Substitutions in a nanobody against molybdenum cofactor guanylyltransferase

An arginine on a surface loop marked the binding site on the target, molybdenum cofactor guanylyltransferase from Alphaproteobacteria. Near it lay glycine-rich loops and a hydrophobic pocket. All structures and binding effects described here were predicted by computation, and none was measured.

Target: MIPACILAGGEARRLGGKGKALIKVSSKTLLDLVLEKLHEQVSLISINTRDKNVILNKKYVHIEDTFKDVGGAGPLAGVLSAIIWAKKVCPKSKYVLTVPVDCPFIPHDLVKNLYAATQDHRYDVIVASSNYNIHPVIAIWSVDLLSSLDLALRSGIRKIDMFTNSYDVKTINWDIKNIDPFFNINRPEDLIIANTFINS

Starting nanobody: EVQLAESGGGLVEPGGSLRLSCAASGRTFSDYDFGWGRQAPGKQRELVATIEDDGETNYVDSVKGRFTISRDNAKNTVYLQMNSLKPEDTAVYYCNAWREEDSLSYKDSWGQGTQVTVSS

In silico complex, binder last:
Amino acid sequence: MIPACILAGGEARRLGGKGKALIKVSSKTLLDLVLEKLHEQVSLISINTRDKNVILNKKYVHIEDTFKDVGGAGPLAGVLSAIIWAKKVCPKSKYVLTVPVDCPFIPHDLVKNLYAATQDHRYDVIVASSNYNIHPVIAIWSVDLLSSLDLALRSGIRKIDMFTNSYDVKTINWDIKNIDPFFNINRPEDLIIANTFINS
Amino acid sequence: EVQLAESGGGLVEPGGSLRLSCAASGRTFSDYDFGWGRQAPGKQRELVATIEDDGETNYVDSVKGRFTISRDNAKNTVYLQMNSLKPEDTAVYYCNAWREEDSLSYKDSWGQGTQVTVSS
């Protein structure tokens, strides 16, 4: 079992400008939906966010970005914070999972299939894809990446693929049957699609 | 897309001061975070100061107390005030802009840079 961190820092610019974690599909928040999918797959869950509304909802373990020398939001800063947290709370785990909060339909076999690729001991990052479209934020990360990731952030690298291009990355693909399991909620039309799927 | 043009670099003696400017063109300046990075010869680029869209600033230890980043949203301009300059501050200074997009993606731009040389 590996620990997981939900990356919940994204703005909902096209959905009213409030934090994404609290946006609802049907009667549940995006955060609740992601938590429901993850809690049976992982050992511990943290939430990486600066949104005070999510922090005030005291049901969850919250972590902040630990990269404080210069500002810079972004998924790589969240990944660094996830690695630091995982090394502290699960020191025997060599890996941590990251998942974005705006992905409420992640599959129940996500960790099983990603973690199986770690048995080769060849990969620094194992990333999910669907219909062969890579989802860089949905990945398991070797905690040994800590120092190189810290250096990359200090140099101003913010895009995941600019960081991972120098490392051994394995992609695990899911077929799309009904809805993309890695479907993201970014716009009002995405909410319509998500509500239609959940109610069918 | 935002385009960035730095100015204000030059030659200065140790202990001196310079003010760098970064003119930003394009839409929605106020939505962006900004920063200054620097790259000395033979070294990796490093961020030294950042300023968020809400005005929050951060600095690396090597420049704290000496450098001040600021922004003027009305002029679409970012500044770096550099005081008490040291020879180790010699570098090309780059303006950087970014904003987070949907699904934790983002847009990221760097300027072409302005040379700062601190030499006696």

Numbering is sequential along each chain and follows no antibody scheme. Initially, the binder's CDR3 spanned target R158, the pocket around L7, P100 and V137, and a polar rim of R14, N184 and N186. Its CDR2 and framework covered target V70. Each variant was compared with the parent, the best design up to that point.

N96→Q, in CDR3, was predicted to bind better. The asparagine had hydrogen-bonded to target R158, whereas the glutamine bonded to the backbone of target G156, probably because of its longer reach. This variant became the parent.

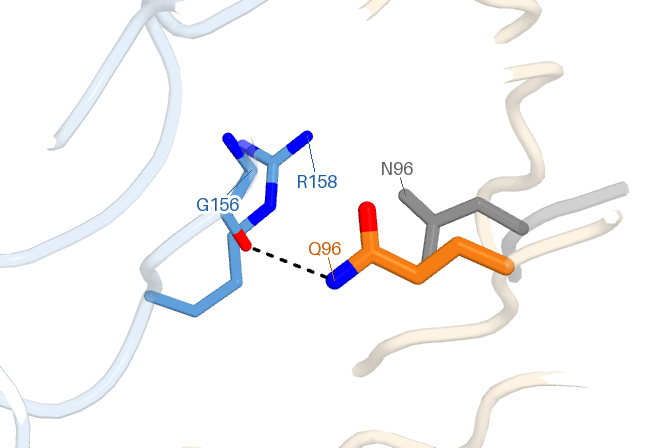
N96→Q near target G156 and R158, with the old side chain gray, the new one orange and target residues blue. Here and below, any dashes link polar atoms that lie close in one sampled model; the text goes by what most predictions agree on, which may be fewer bonds.

D53→F, in CDR2, ranked far lower. The aspartate had only grazed target R13, and the variant could not be placed reliably. So slight a contact did not explain the loss, although a bulky ring may have been hard to accommodate.

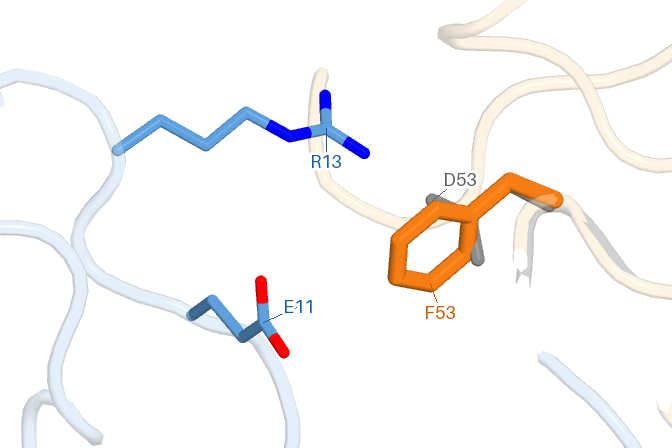
D53→F overlaid on the parent's pose, near target E11 and R13.

Predicted binding was much weaker with N58→Y/D102→V/Y106→F, which yielded no dependable model. In the parent, N58 of CDR2 lay against target D69 and V70. In CDR3, D102 formed salt bridges with target R14 and R187, and Y106 hydrogen-bonded to the backbone of target G74. Valine lacks the charge and phenylalanine the hydroxyl, so either could have contributed.

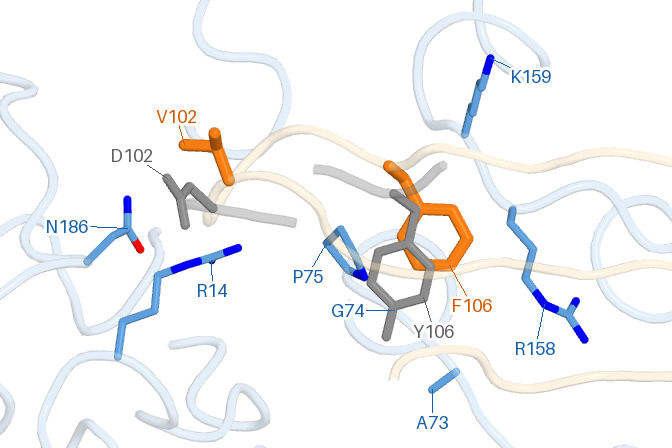
Y106→F and D102→V with target R14, G74, P75 and N186.

E100→R/D102→R/S103→T, all in CDR3, was expected to hurt greatly, and its binding mode was uncertain. Two acids had become arginines near target R13, R14 and R187, making repulsion a plausible cause. Threonine also added a methyl group where S103 had hydrogen-bonded to target N184 and N186.

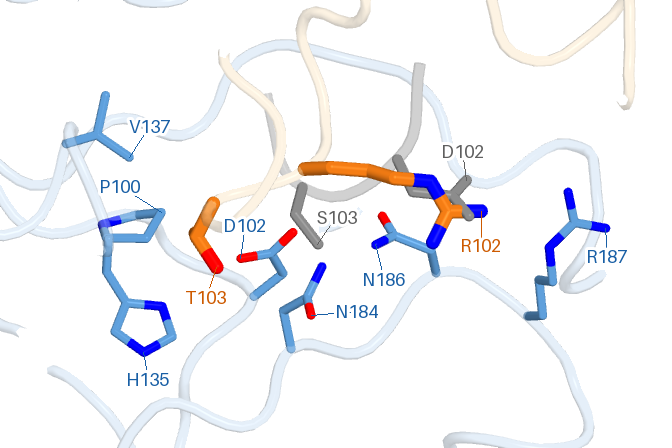
S103→T and D102→R with target N184, N186 and R187.

D53→S/W98→Y/L104→F was predicted to stabilize the complex. S53 made no lasting contact. In CDR3, Y98 rested against target R158 as the tryptophan had, and added a hydrogen bond to it. F104 occupied the pocket at target L7, P100 and V137, trading contact with P75 for the target's D102. The ring may have filled the space better, but no substitution could be credited alone. All three were carried forward, with binder R99 now close to the like-charged target R13.

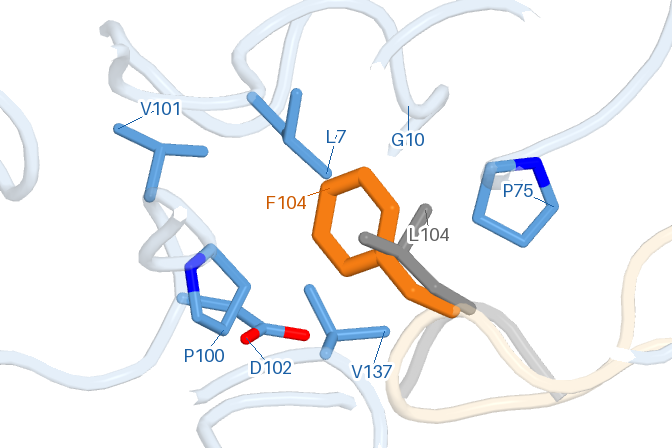
L104→F among target L7, P75, P100 and V137.

N58→K left predicted binding about the same. Lysine kept the contacts with target D69 and V70 and also reached K68, while binder R99 no longer approached target R13. With both an acid and a base nearby, the added charge may have offered little. The parent was retained.

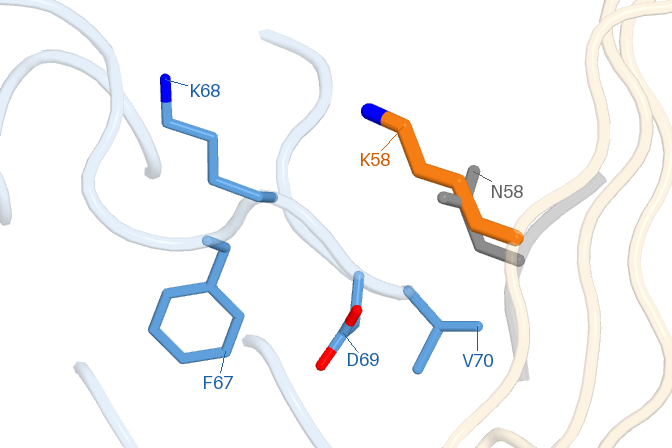
N58→K beside target K68, D69 and V70.

D102→P/F104→G ranked lower. Proline touched target R14 and made a backbone hydrogen bond to N186, but could not form the aspartate's salt bridges. Glycine left the pocket empty, and binder S103 lost contact with target N184. Lost charge pairing and lost burial probably both mattered.

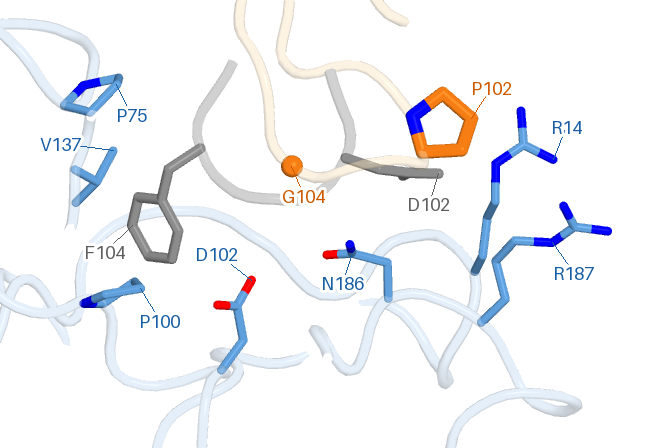
F104→G and D102→P with target R14, P100, V137, N186 and R187.

N58→F/Y98→K was predicted to bind far worse, and no trustworthy arrangement emerged. Lysine put a positive charge where tyrosine had lain against and bonded to target R158, a likely source of repulsion. The effect of phenylalanine beside target D69 and V70 could not be separated from this.

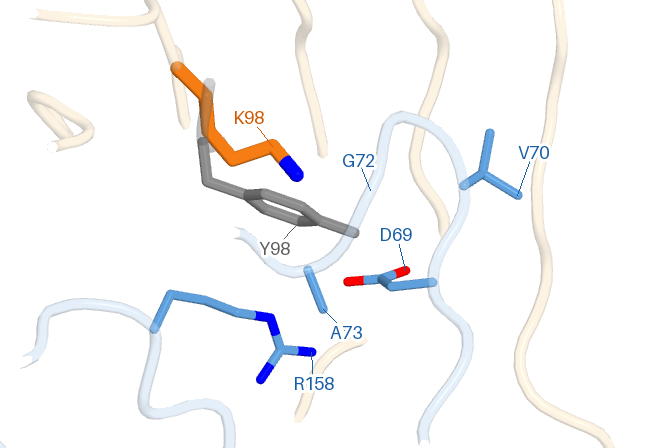
Y98→K near target A73 and R158.

The CDR3 variant S103→G/F104→M/D108→E was predicted to destabilize the complex severely. Its placement was unresolved, so only the old contacts offered clues. Glycine removed the hydroxyl facing target N184 and N186, and methionine replaced the rigid ring in the pocket with a flexible chain. D108 had only brushed target G156, R158 and K159.

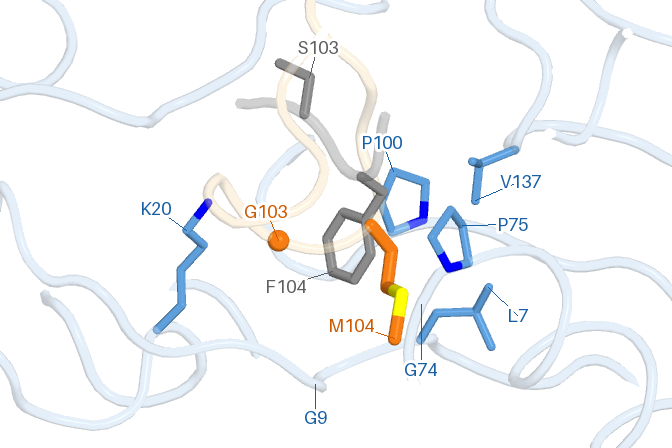
F104→M and S103→G with target L7, P75, P100 and V137.

With E100→H/E101→Y/S103→R, predicted binding was far weaker and the geometry doubtful. Neither CDR3 glutamate had made much contact, but their removal and the new arginine made the loop more positive against a basic site. Arginine may also have been too large for the serine's place at target N184 and N186.

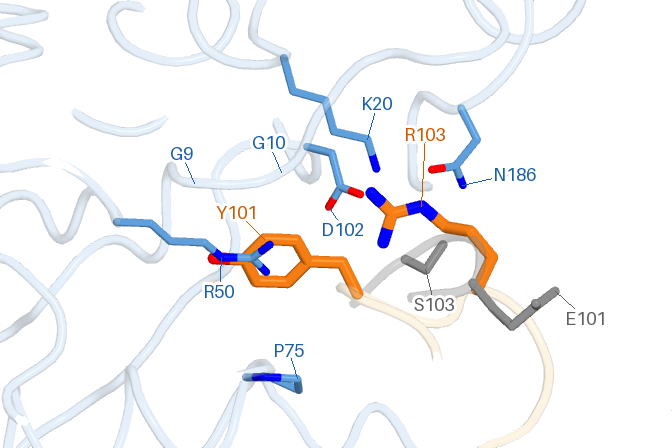
S103→R and E101→Y overlaid on the parent's pose, with target K20, R50 and N186.

N58→A/Y59→V/D108→Y ranked much lower and gave no convincing complex. Alanine shortened the side chain lying on target D69 and V70, while Y59 of CDR2 and D108 had been marginal to the interface. These modest contacts did not account for the size of the drop.

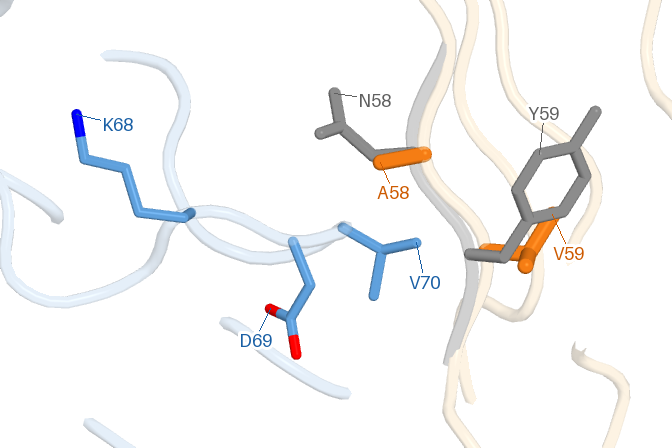
N58→A and Y59→V overlaid on the parent's pose, beside target K68, D69 and V70.

Y106→Q alone was expected to hurt badly, leaving the nanobody's position uncertain. Tyrosine had covered target G74, P75 and R158 and hydrogen-bonded to the G74 backbone. Glutamine can form hydrogen bonds too, so the missing nonpolar surface seemed the likelier cause.

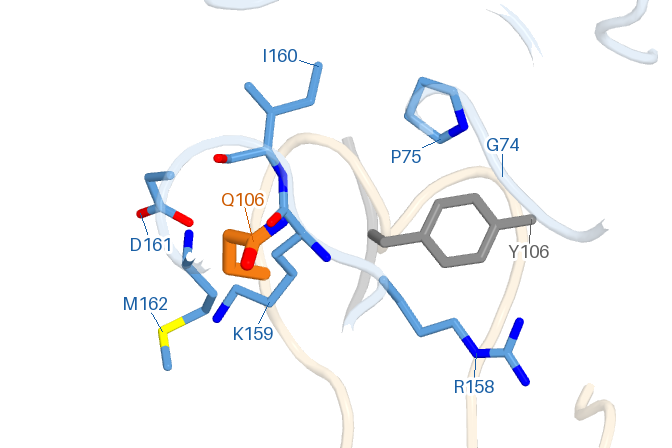
Y106→Q overlaid on the parent's pose, with target G74, P75 and R158.

T50→K/Y98→L was predicted to bind much worse. In CDR2, lysine still met target V70, but brought length and charge to a nonpolar contact. Leucine stayed against target R158 without the tyrosine's hydrogen bond, and binder F104 shifted from target V137 toward P75. Either substitution could have unsettled the fit.

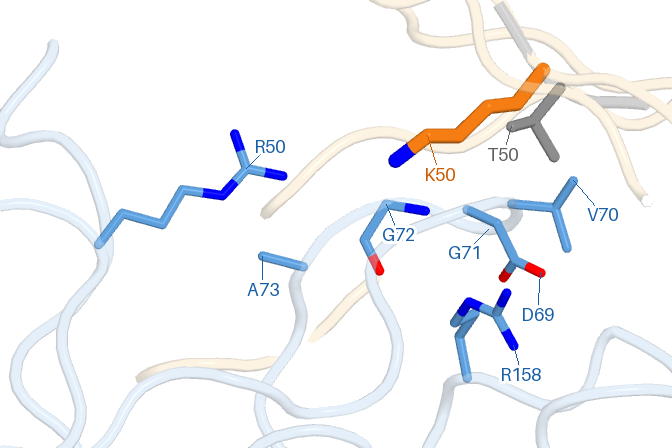
T50→K near target R50, V70 and R158.

Predicted binding was stronger with R99→L/Y106→L, both in CDR3. L99 barely reached target R13 and removed the positive charge beside it, which may have relieved repulsion. L106 gave up target G74 and P75 but stayed against R158, which binder Q96 now also leaned on. The pair was carried forward.

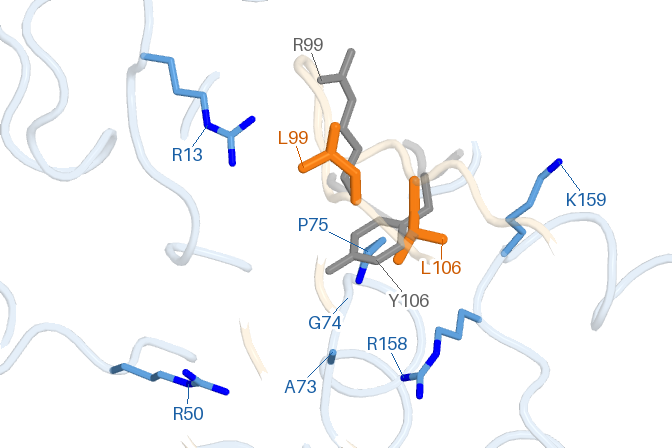
Y106→L and R99→L with target R13, G74, P75 and R158.

Q96→N/L99→R/F104→G ranked far lower. Asparagine kept a hydrogen bond to target R158 but lost the one to G156, and R99 only skimmed target R13. Glycine vacated the pocket, and binder S103 lost its backbone bond to target N186. A new salt bridge from binder D108 to target K159 evidently did not compensate.

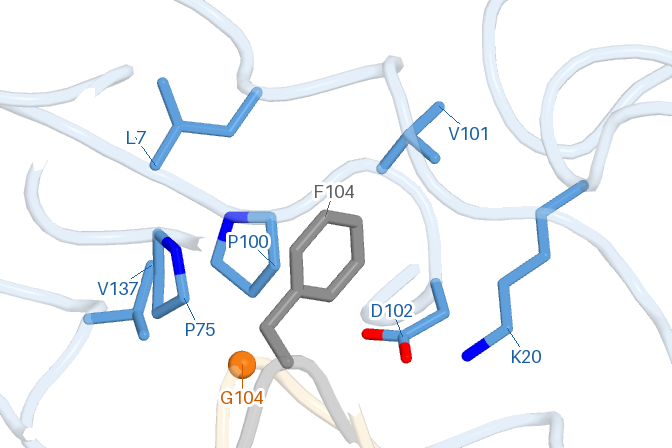
F104→G among target L7, P100, V101 and V137.

L106→Y was predicted to destabilize the complex greatly. Tyrosine regained target G74 and P75, though without its earlier hydrogen bond. Meanwhile, binder Q96 lost its bond to target R158, and binder Q44 and N58 lost contact with target S155 and D69, respectively. With L99 present, the smaller leucine apparently allowed a better seating of the whole interface.

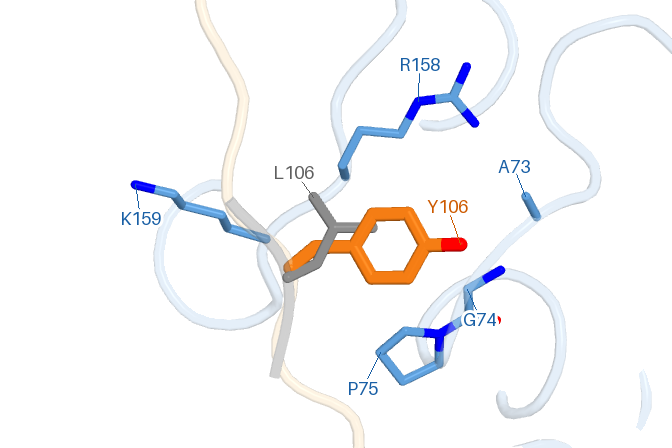
L106→Y with target G74, P75 and R158.

The best design overall carried D53→S/N96→Q/W98→Y/R99→L/L104→F/Y106→L. It ranked far higher than the starting nanobody, and its interface was modelled with confidence.

Final nanobody: EVQLAESGGGLVEPGGSLRLSCAASGRTFSDYDFGWGRQAPGKQRELVATIESDGETNYVDSVKGRFTISRDNAKNTVYLQMNSLKPEDTAVYYCQAYLEEDSFSLKDSWGQGTQVTVSS

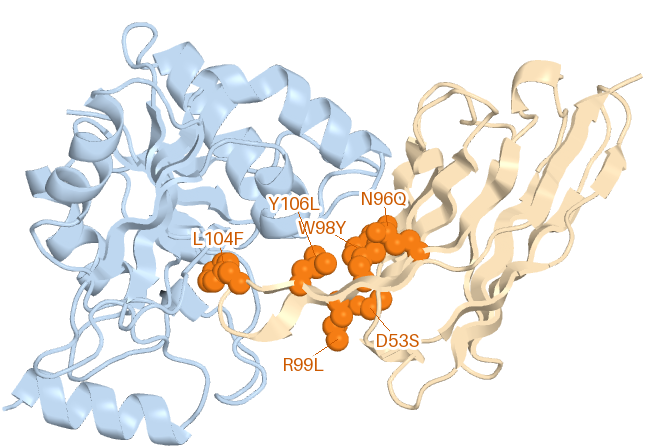
The final complex, with the target pale blue, the binder pale orange and side chains that differ from the start as orange spheres.

The predictions favored a CDR3 that surrounded target R158 with uncharged side chains: glutamine at 96, long enough to bond to the target G156 backbone as well, an aromatic residue at 98, and leucine at 106. They also favored phenylalanine at 104 in the pocket, serine at 103 against target N184 and N186, and aspartate at 102 facing target R14, although these preferences came from combined substitutions. Outside CDR3, the favored design kept L47, T50, N58 and V60 on target V70, E52 paired with target R50, and Q44 and W110 near target S155 and G156. The predictions argued against phenylalanine at 53, glutamine at 106, and tyrosine at 106 alongside L99. Less directly, they argued against emptying the pocket or adding positive charge near the target's arginines.